# Fitting a minibinder to a ChsH2 OB-fold protein

A tryptophan, the last of three in a row along one strand, stands out in this site on an Actinomycetes ChsH2 C-terminal OB-fold domain-containing protein.

Target sequence: MVGKVARDAATAEFFDGTARGELLLRRCHDGHLSSPYATACETCAAADLTATPAKGGGTVVSHAAAHRRDGTTLPLVIVELDEGPWWWSCVVGAEPHEVTTGARVRLHHERADGGSEAVPVFRLVAA

Starting 65-residue minibinder: MSFFQRILRQLLGLFFNVEELPEERVRRYERKLARAFDEMFRLAKEAPGEPVPPVEVFITDDDDQ

That tryptophan is the target's Trp88, and two binder helices meet over it. Nearby, a binder strand pairs with the target's backbone from His63 to Arg69. All structures and binding effects here are computational estimates, which only experiments could confirm.

Each mutant is made from the best design so far, the incumbent, and compared with it. Mutations always refer to the binder.

## The second helix and the loop beyond it

What does reversing a charge with K45E do? The predicted effect is neutral. Glutamate rests against the target's Trp86 as lysine did, suggesting that this contact depends on the side chain's carbon stem more than on its charge.

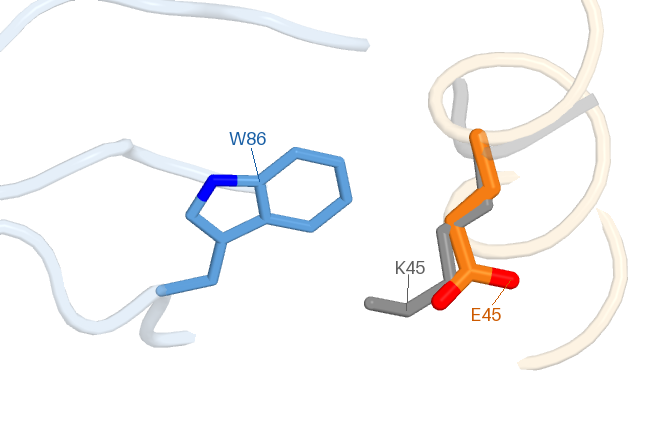
K45E beside target Trp86, with the old side chain gray, the new one orange and the target blue. Each close-up shows one of several predicted models, with close polar atoms joined by dashes; a bond that most other predictions lack is treated as absent in the text.

Does the hydroxyl added by F37Y matter? The mutant ranks about level with the incumbent. Tyrosine stays against the target's Leu76, Trp88 and Ser89 and hydrogen-bonds to the Ser89 backbone, but loses Ile78. A backbone bond from binder Val55 to target His63 also goes, so gains and losses may cancel.

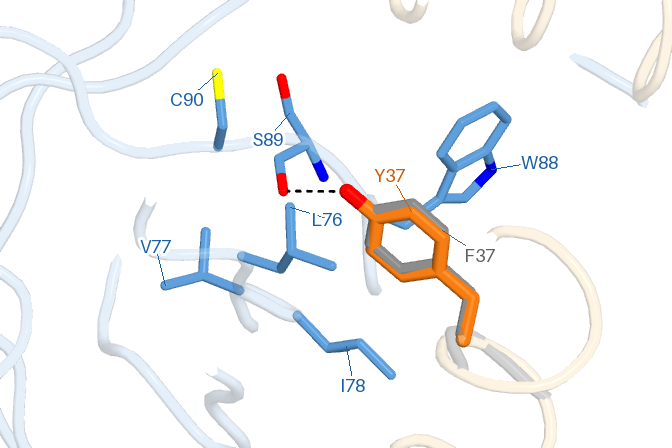
F37Y among target Leu76, Ile78, Trp88 and Ser89.

What about trimming a loop residue with V52A? The ranking hardly moves. Valine only grazed the target's Val61, Ser62, His63 and Thr101, so there was probably little to lose, and alanine makes no lasting contact.

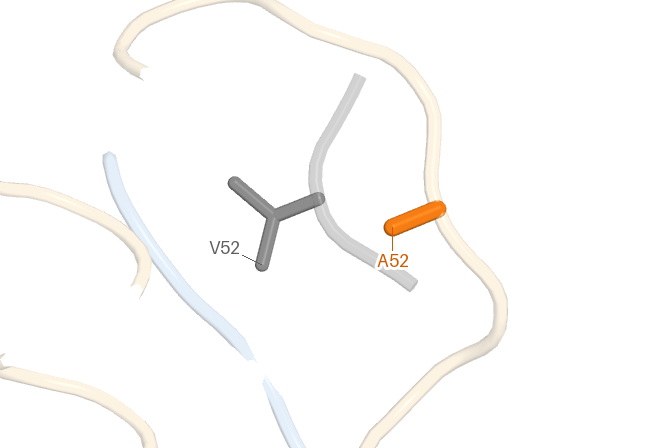
V52A, with the old binder laid onto the new pose and no target residue close enough to draw.

## The helical faces and the strand edge

How do R6Q, L8Q and L21M fare together? Their predicted effect is neutral. Gln6 replaces arginine's salt bridge to the target's Asp8 with hydrogen bonds to Asp8 and Thr11, which may compensate. Gln8 lies on target Trp88 as leucine did, and position 21, previously out of contact, brushes the target's N-terminus.

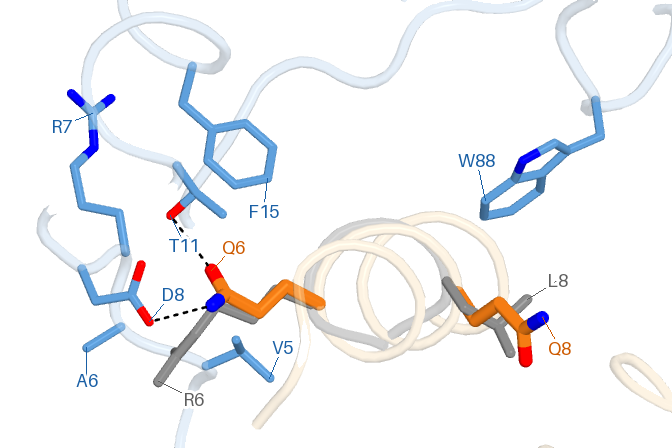
R6Q and L8Q with target Val5, Asp8, Thr11 and Trp88.

What follows from combining L11V, L21V and M40Y? This mutant ranks far worse. It cannot be placed reliably on the target, so only the old contacts offer clues. Binder Leu11 touched target Trp88 and Val119, Leu21 had no regular partner, and Met40 nestled between target residues 62–64 and 76–78. A rigid ring may not fit where methionine could bend, and valine may fall short at position 11, but neither cause is isolated.

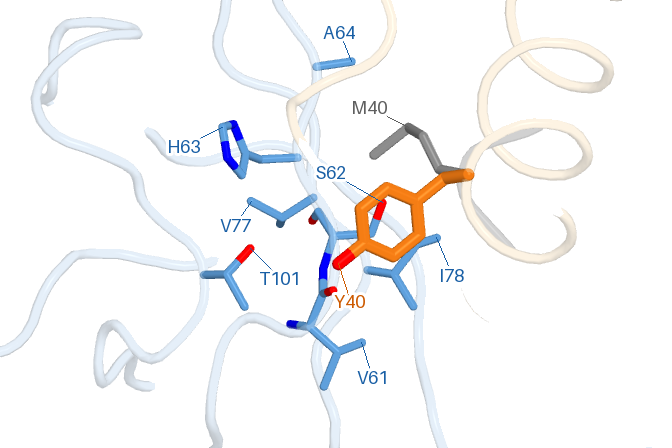
M40Y laid onto the earlier design's pose, among target Ser62, His63, Ala64 and Ile78.

Do V18F, F58M and T60Y change the picture? The ranking stays about the same. Tyr60 spreads over the target's His67, Arg68 and Arg69, where threonine hardly reached, but binder Asp61 loses its salt bridge to that Arg69. Met58 keeps the contact with target His67, and position 18 remains peripheral.

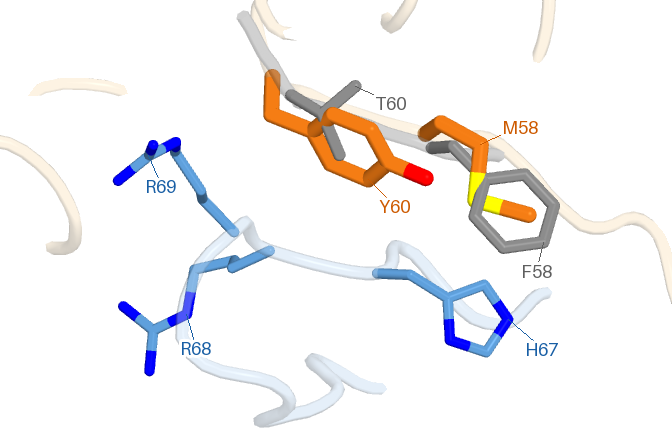
T60Y and F58M alongside target His67, Arg68 and Arg69.

What happens when R6K exchanges one positive side chain for another? The predicted effect is negligible. Lysine keeps the contacts with the target's Val5 and Thr11 and the bond to the Ala6 backbone, but drops the Asp8 salt bridge. As with glutamine, that bridge appears dispensable.

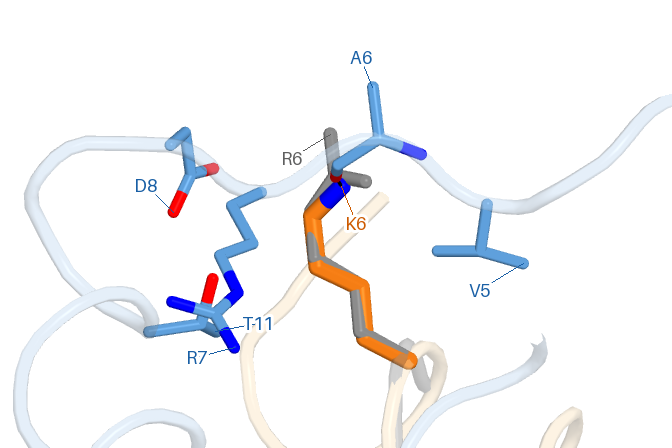
R6K near target Val5, Ala6, Asp8 and Thr11.

Does removing a carbon with I7V register? The mutant ranks alongside the incumbent. Valine no longer reaches the target's Phe15 but still meets Phe14, Trp87 and Trp88, which seems to be enough cover for this aromatic patch.

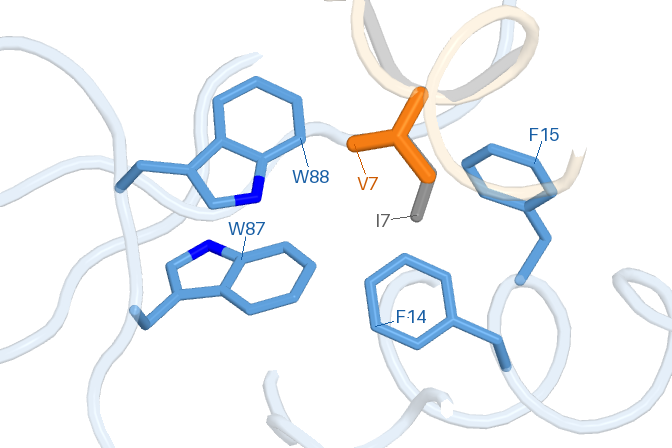
I7V against target Phe14, Phe15, Trp87 and Trp88.

## The loop after the first helix

What does N17G do by removing a side chain altogether? The predicted effect is positive, and this mutant becomes the incumbent. Asparagine had no stable partner, whereas the glycine backbone hydrogen-bonds to the target's Arg69. The binder's Phe15 also gains target Val92, Glu110 and Val121, although some packing elsewhere is lost. Glycine allows unusual backbone angles, which may let the end of the helix settle more closely.

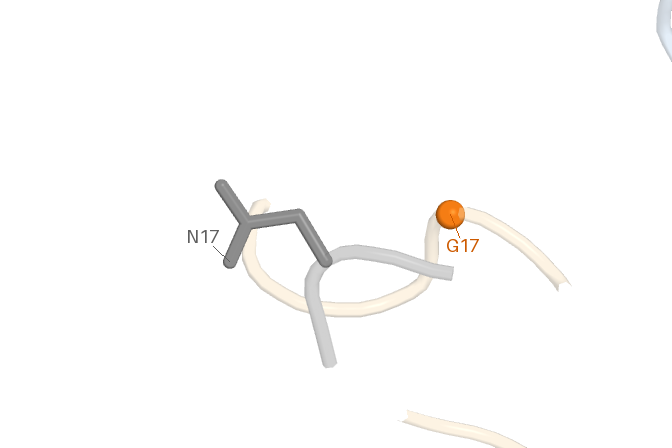
N17G, with no target residue near enough to be drawn.

## Both helices and the paired strand

With Gly17 in place, how do Q10P, F41E and F58D perform? The mutant ranks worse. Position 10 trades the target's Glu117 for Val5, while Glu41 and Asp58 only skim target Trp86 and His67, where the phenylalanines had rested. Binder Ile7 and Leu8 lose target Trp88. Proline lacks the amide hydrogen a helix relies on, making it a plausible, though unproven, cause.

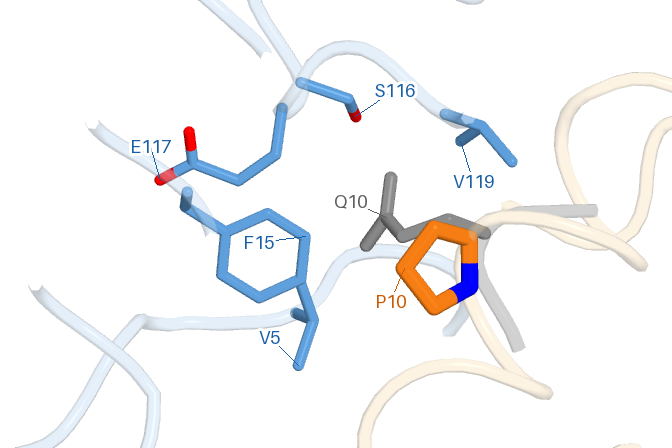
Q10P near target Val5, Phe15, Glu117 and Val119.

And if F58D comes with Q10L and V52T instead? The predicted effect is neutral. Leu10 keeps the target's Glu117 and adds the nonpolar Val5, Phe15 and Val119. Position 52 gains a backbone hydrogen bond to target Thr101, and Asp58 stays against target His67. Binder Leu14 loses target Val119, but the contacts do not clearly explain why the gains bring no benefit.

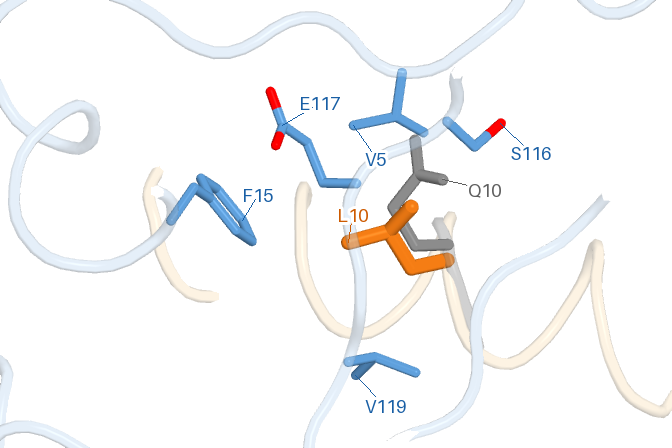
Q10L among target Val5, Phe15, Glu117 and Val119.

Where does the combination of Q10L, E56V and F58D land? It ranks roughly even with the incumbent. Leu10 again covers more of the target than glutamine did. On the strand, Val56 cannot make glutamate's hydrogen bond to target His67, and Asp58 scarcely reaches that ring, so the changes may offset one another.

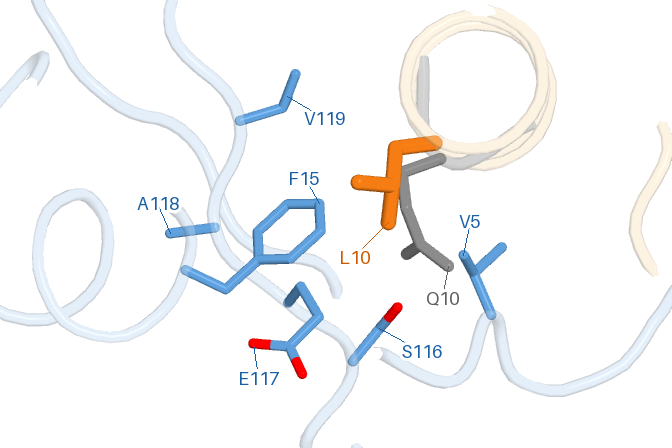
Q10L with target Val5, Phe15 and Ser116 through Val119.

What comes of F41L, A44S and I59P? The predicted effect is negative. Leu41 keeps the target's Trp86 and adds Ile78, but Ser44 loosens alanine's contact with target Val61 and Trp86. Pro59 loses isoleucine's backbone bonds to target His67 and Arg69, and the binder's Gly17, Glu56 and Val57 lose hydrogen bonds too. Proline cannot donate a backbone hydrogen bond, so disrupted strand pairing is a likely contributor.

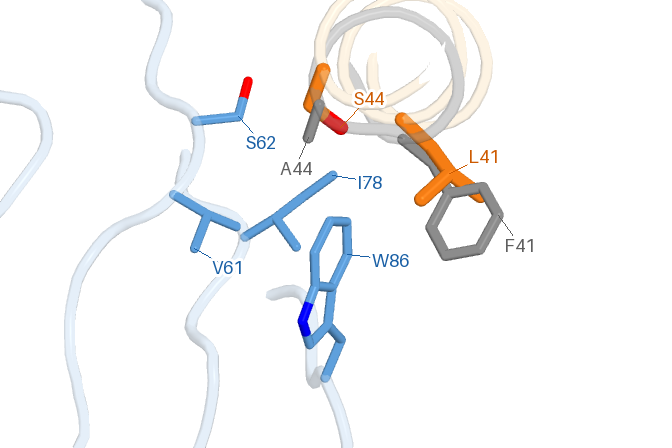
F41L and A44S beside target Val61, Ser62, Ile78 and Trp86.

What does F41L do alone? It leaves the ranking essentially unchanged. Leucine again meets the target's Ile78 as well as phenylalanine's partner, Trp86. The previous setback therefore seems to require A44S, I59P or both.

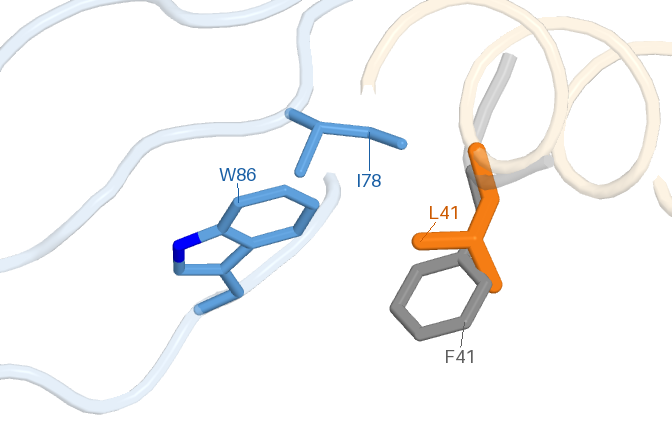
F41L against target Ile78 and Trp86.

Does removing a strand charge with E56N make a difference? No appreciable effect is predicted. Asparagine touches and hydrogen-bonds to the target's His67 just as glutamate did, so a negative charge appears unnecessary here.

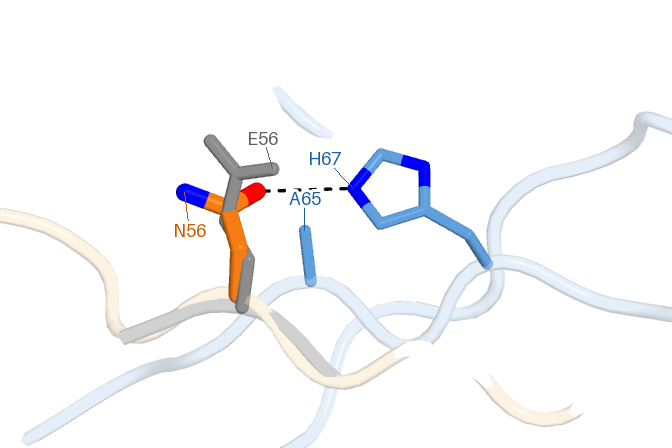
E56N next to target Ala65 and His67.

## The helices around the tryptophan strand

How does Q10L fare with L14N and D61S? The mutant ranks about the same as the incumbent. Leu10 again broadens its coverage, while Asn14 gives up the target's Glu110, Arg111 and Val119, keeping Ala112 and bonding to its backbone. Ser61 loses the salt bridge to target Arg69. Gains could be masking losses here.

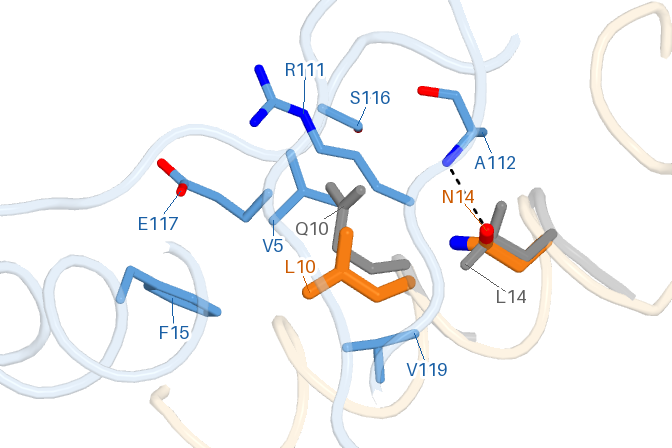
Q10L and L14N with target Val5, Phe15, Ala112 and Val119.

What if F37M replaces a ring with a flexible chain? The predicted effect is neutral. Methionine keeps the target's Trp88 but loses Leu76 and Ser89. Binder Met40 and Leu11 now reach that tryptophan while Phe4 and Ile7 leave it, suggesting that the packing can redistribute.

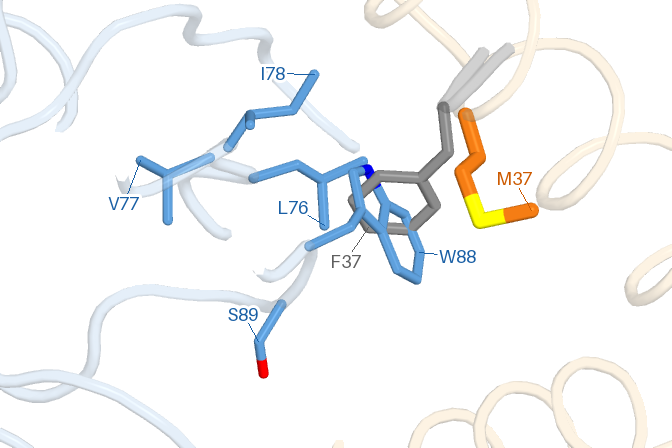
F37M among target Leu76, Ile78, Trp88 and Ser89.

What do Q10L, F41E and V52T do together? The mutant ranks better, and all three join N17G in the new incumbent. Leu10 adds the target's Val5, Phe15 and Val119, Glu41 largely withdraws from target Trp86, and Thr52 makes only glancing contact. Leucine suits its nonpolar patch, yet every earlier mutant carrying it was neutral, and F41E appeared in one that ranked worse. The credit belongs to the combination, which the contacts do not fully explain.

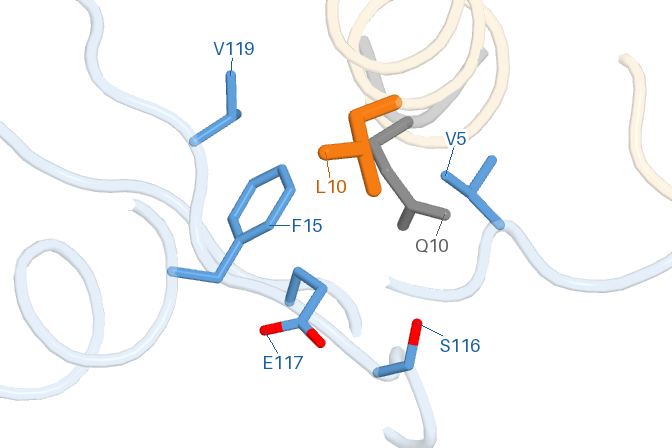
Q10L facing target Val5, Phe15, Glu117 and Val119.

How does this incumbent respond to F4I, R6P and F16L? The predicted effect is negative. Ile4 keeps the target's Tyr37 but loses Trp88, and Leu16 keeps target Leu74 but loses Ala66 and Arg68. Pro6 forfeits the bonds to target Ala6 and Asp8. Since glutamine and lysine managed without that salt bridge, helix strain from proline or the loss of aromatic packing seems a likelier cause.

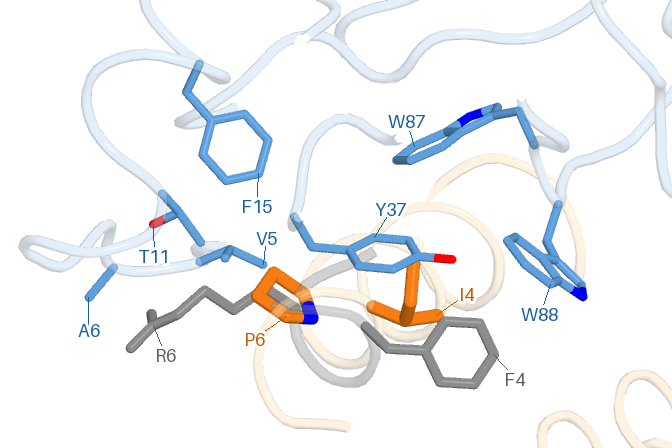
R6P and F4I near target Val5, Phe15, Tyr37 and Trp88.

## The whole interface

The best design carries Q10L, N17G, F41E and V52T. It ranks far better than the starting design, and its interface is predicted with confidence.

Final sequence: MSFFQRILRLLLGLFFGVEELPEERVRRYERKLARAFDEMERLAKEAPGEPTPPVEVFITDDDDQ

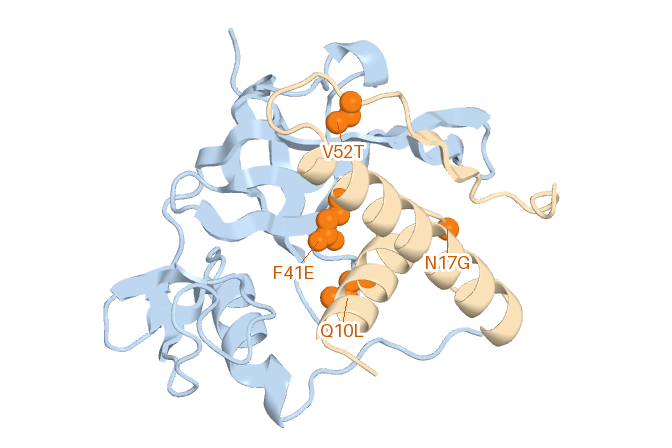
The final complex, with the target pale blue, the binder pale orange and side chains that differ from the start as orange spheres.

The predictions favor a broad nonpolar face on the binder's first helix. Phe3, Phe4 and Ile7 cover the target's aromatic patch, Leu10, Leu11 and Leu14 gather around target Val119, and binder Phe15 and Phe16 lie against target Leu74. Glycine is favored at position 17, the only mutation to improve the ranking on its own. Leu10, Glu41 and Thr52 are supported as a set.

On the second helix, the models accept phenylalanine, tyrosine or methionine at position 37, against target Trp88, and the best design retains the flexible Met40 and small Ala44. The binder's Val55, Val57 and Ile59 carry the backbone pairing with target Ala65, His67 and Arg69. The charges at binder positions 6, 45 and 56 appear negotiable, and position 41 needs no ring.

The predictions argue against proline within the first helix or at position 59, and against combining a bulky ring at 40 with a shorter side chain at 11. Each of those cautions comes from mutants with several changes, so the responsible mutation remains an inference.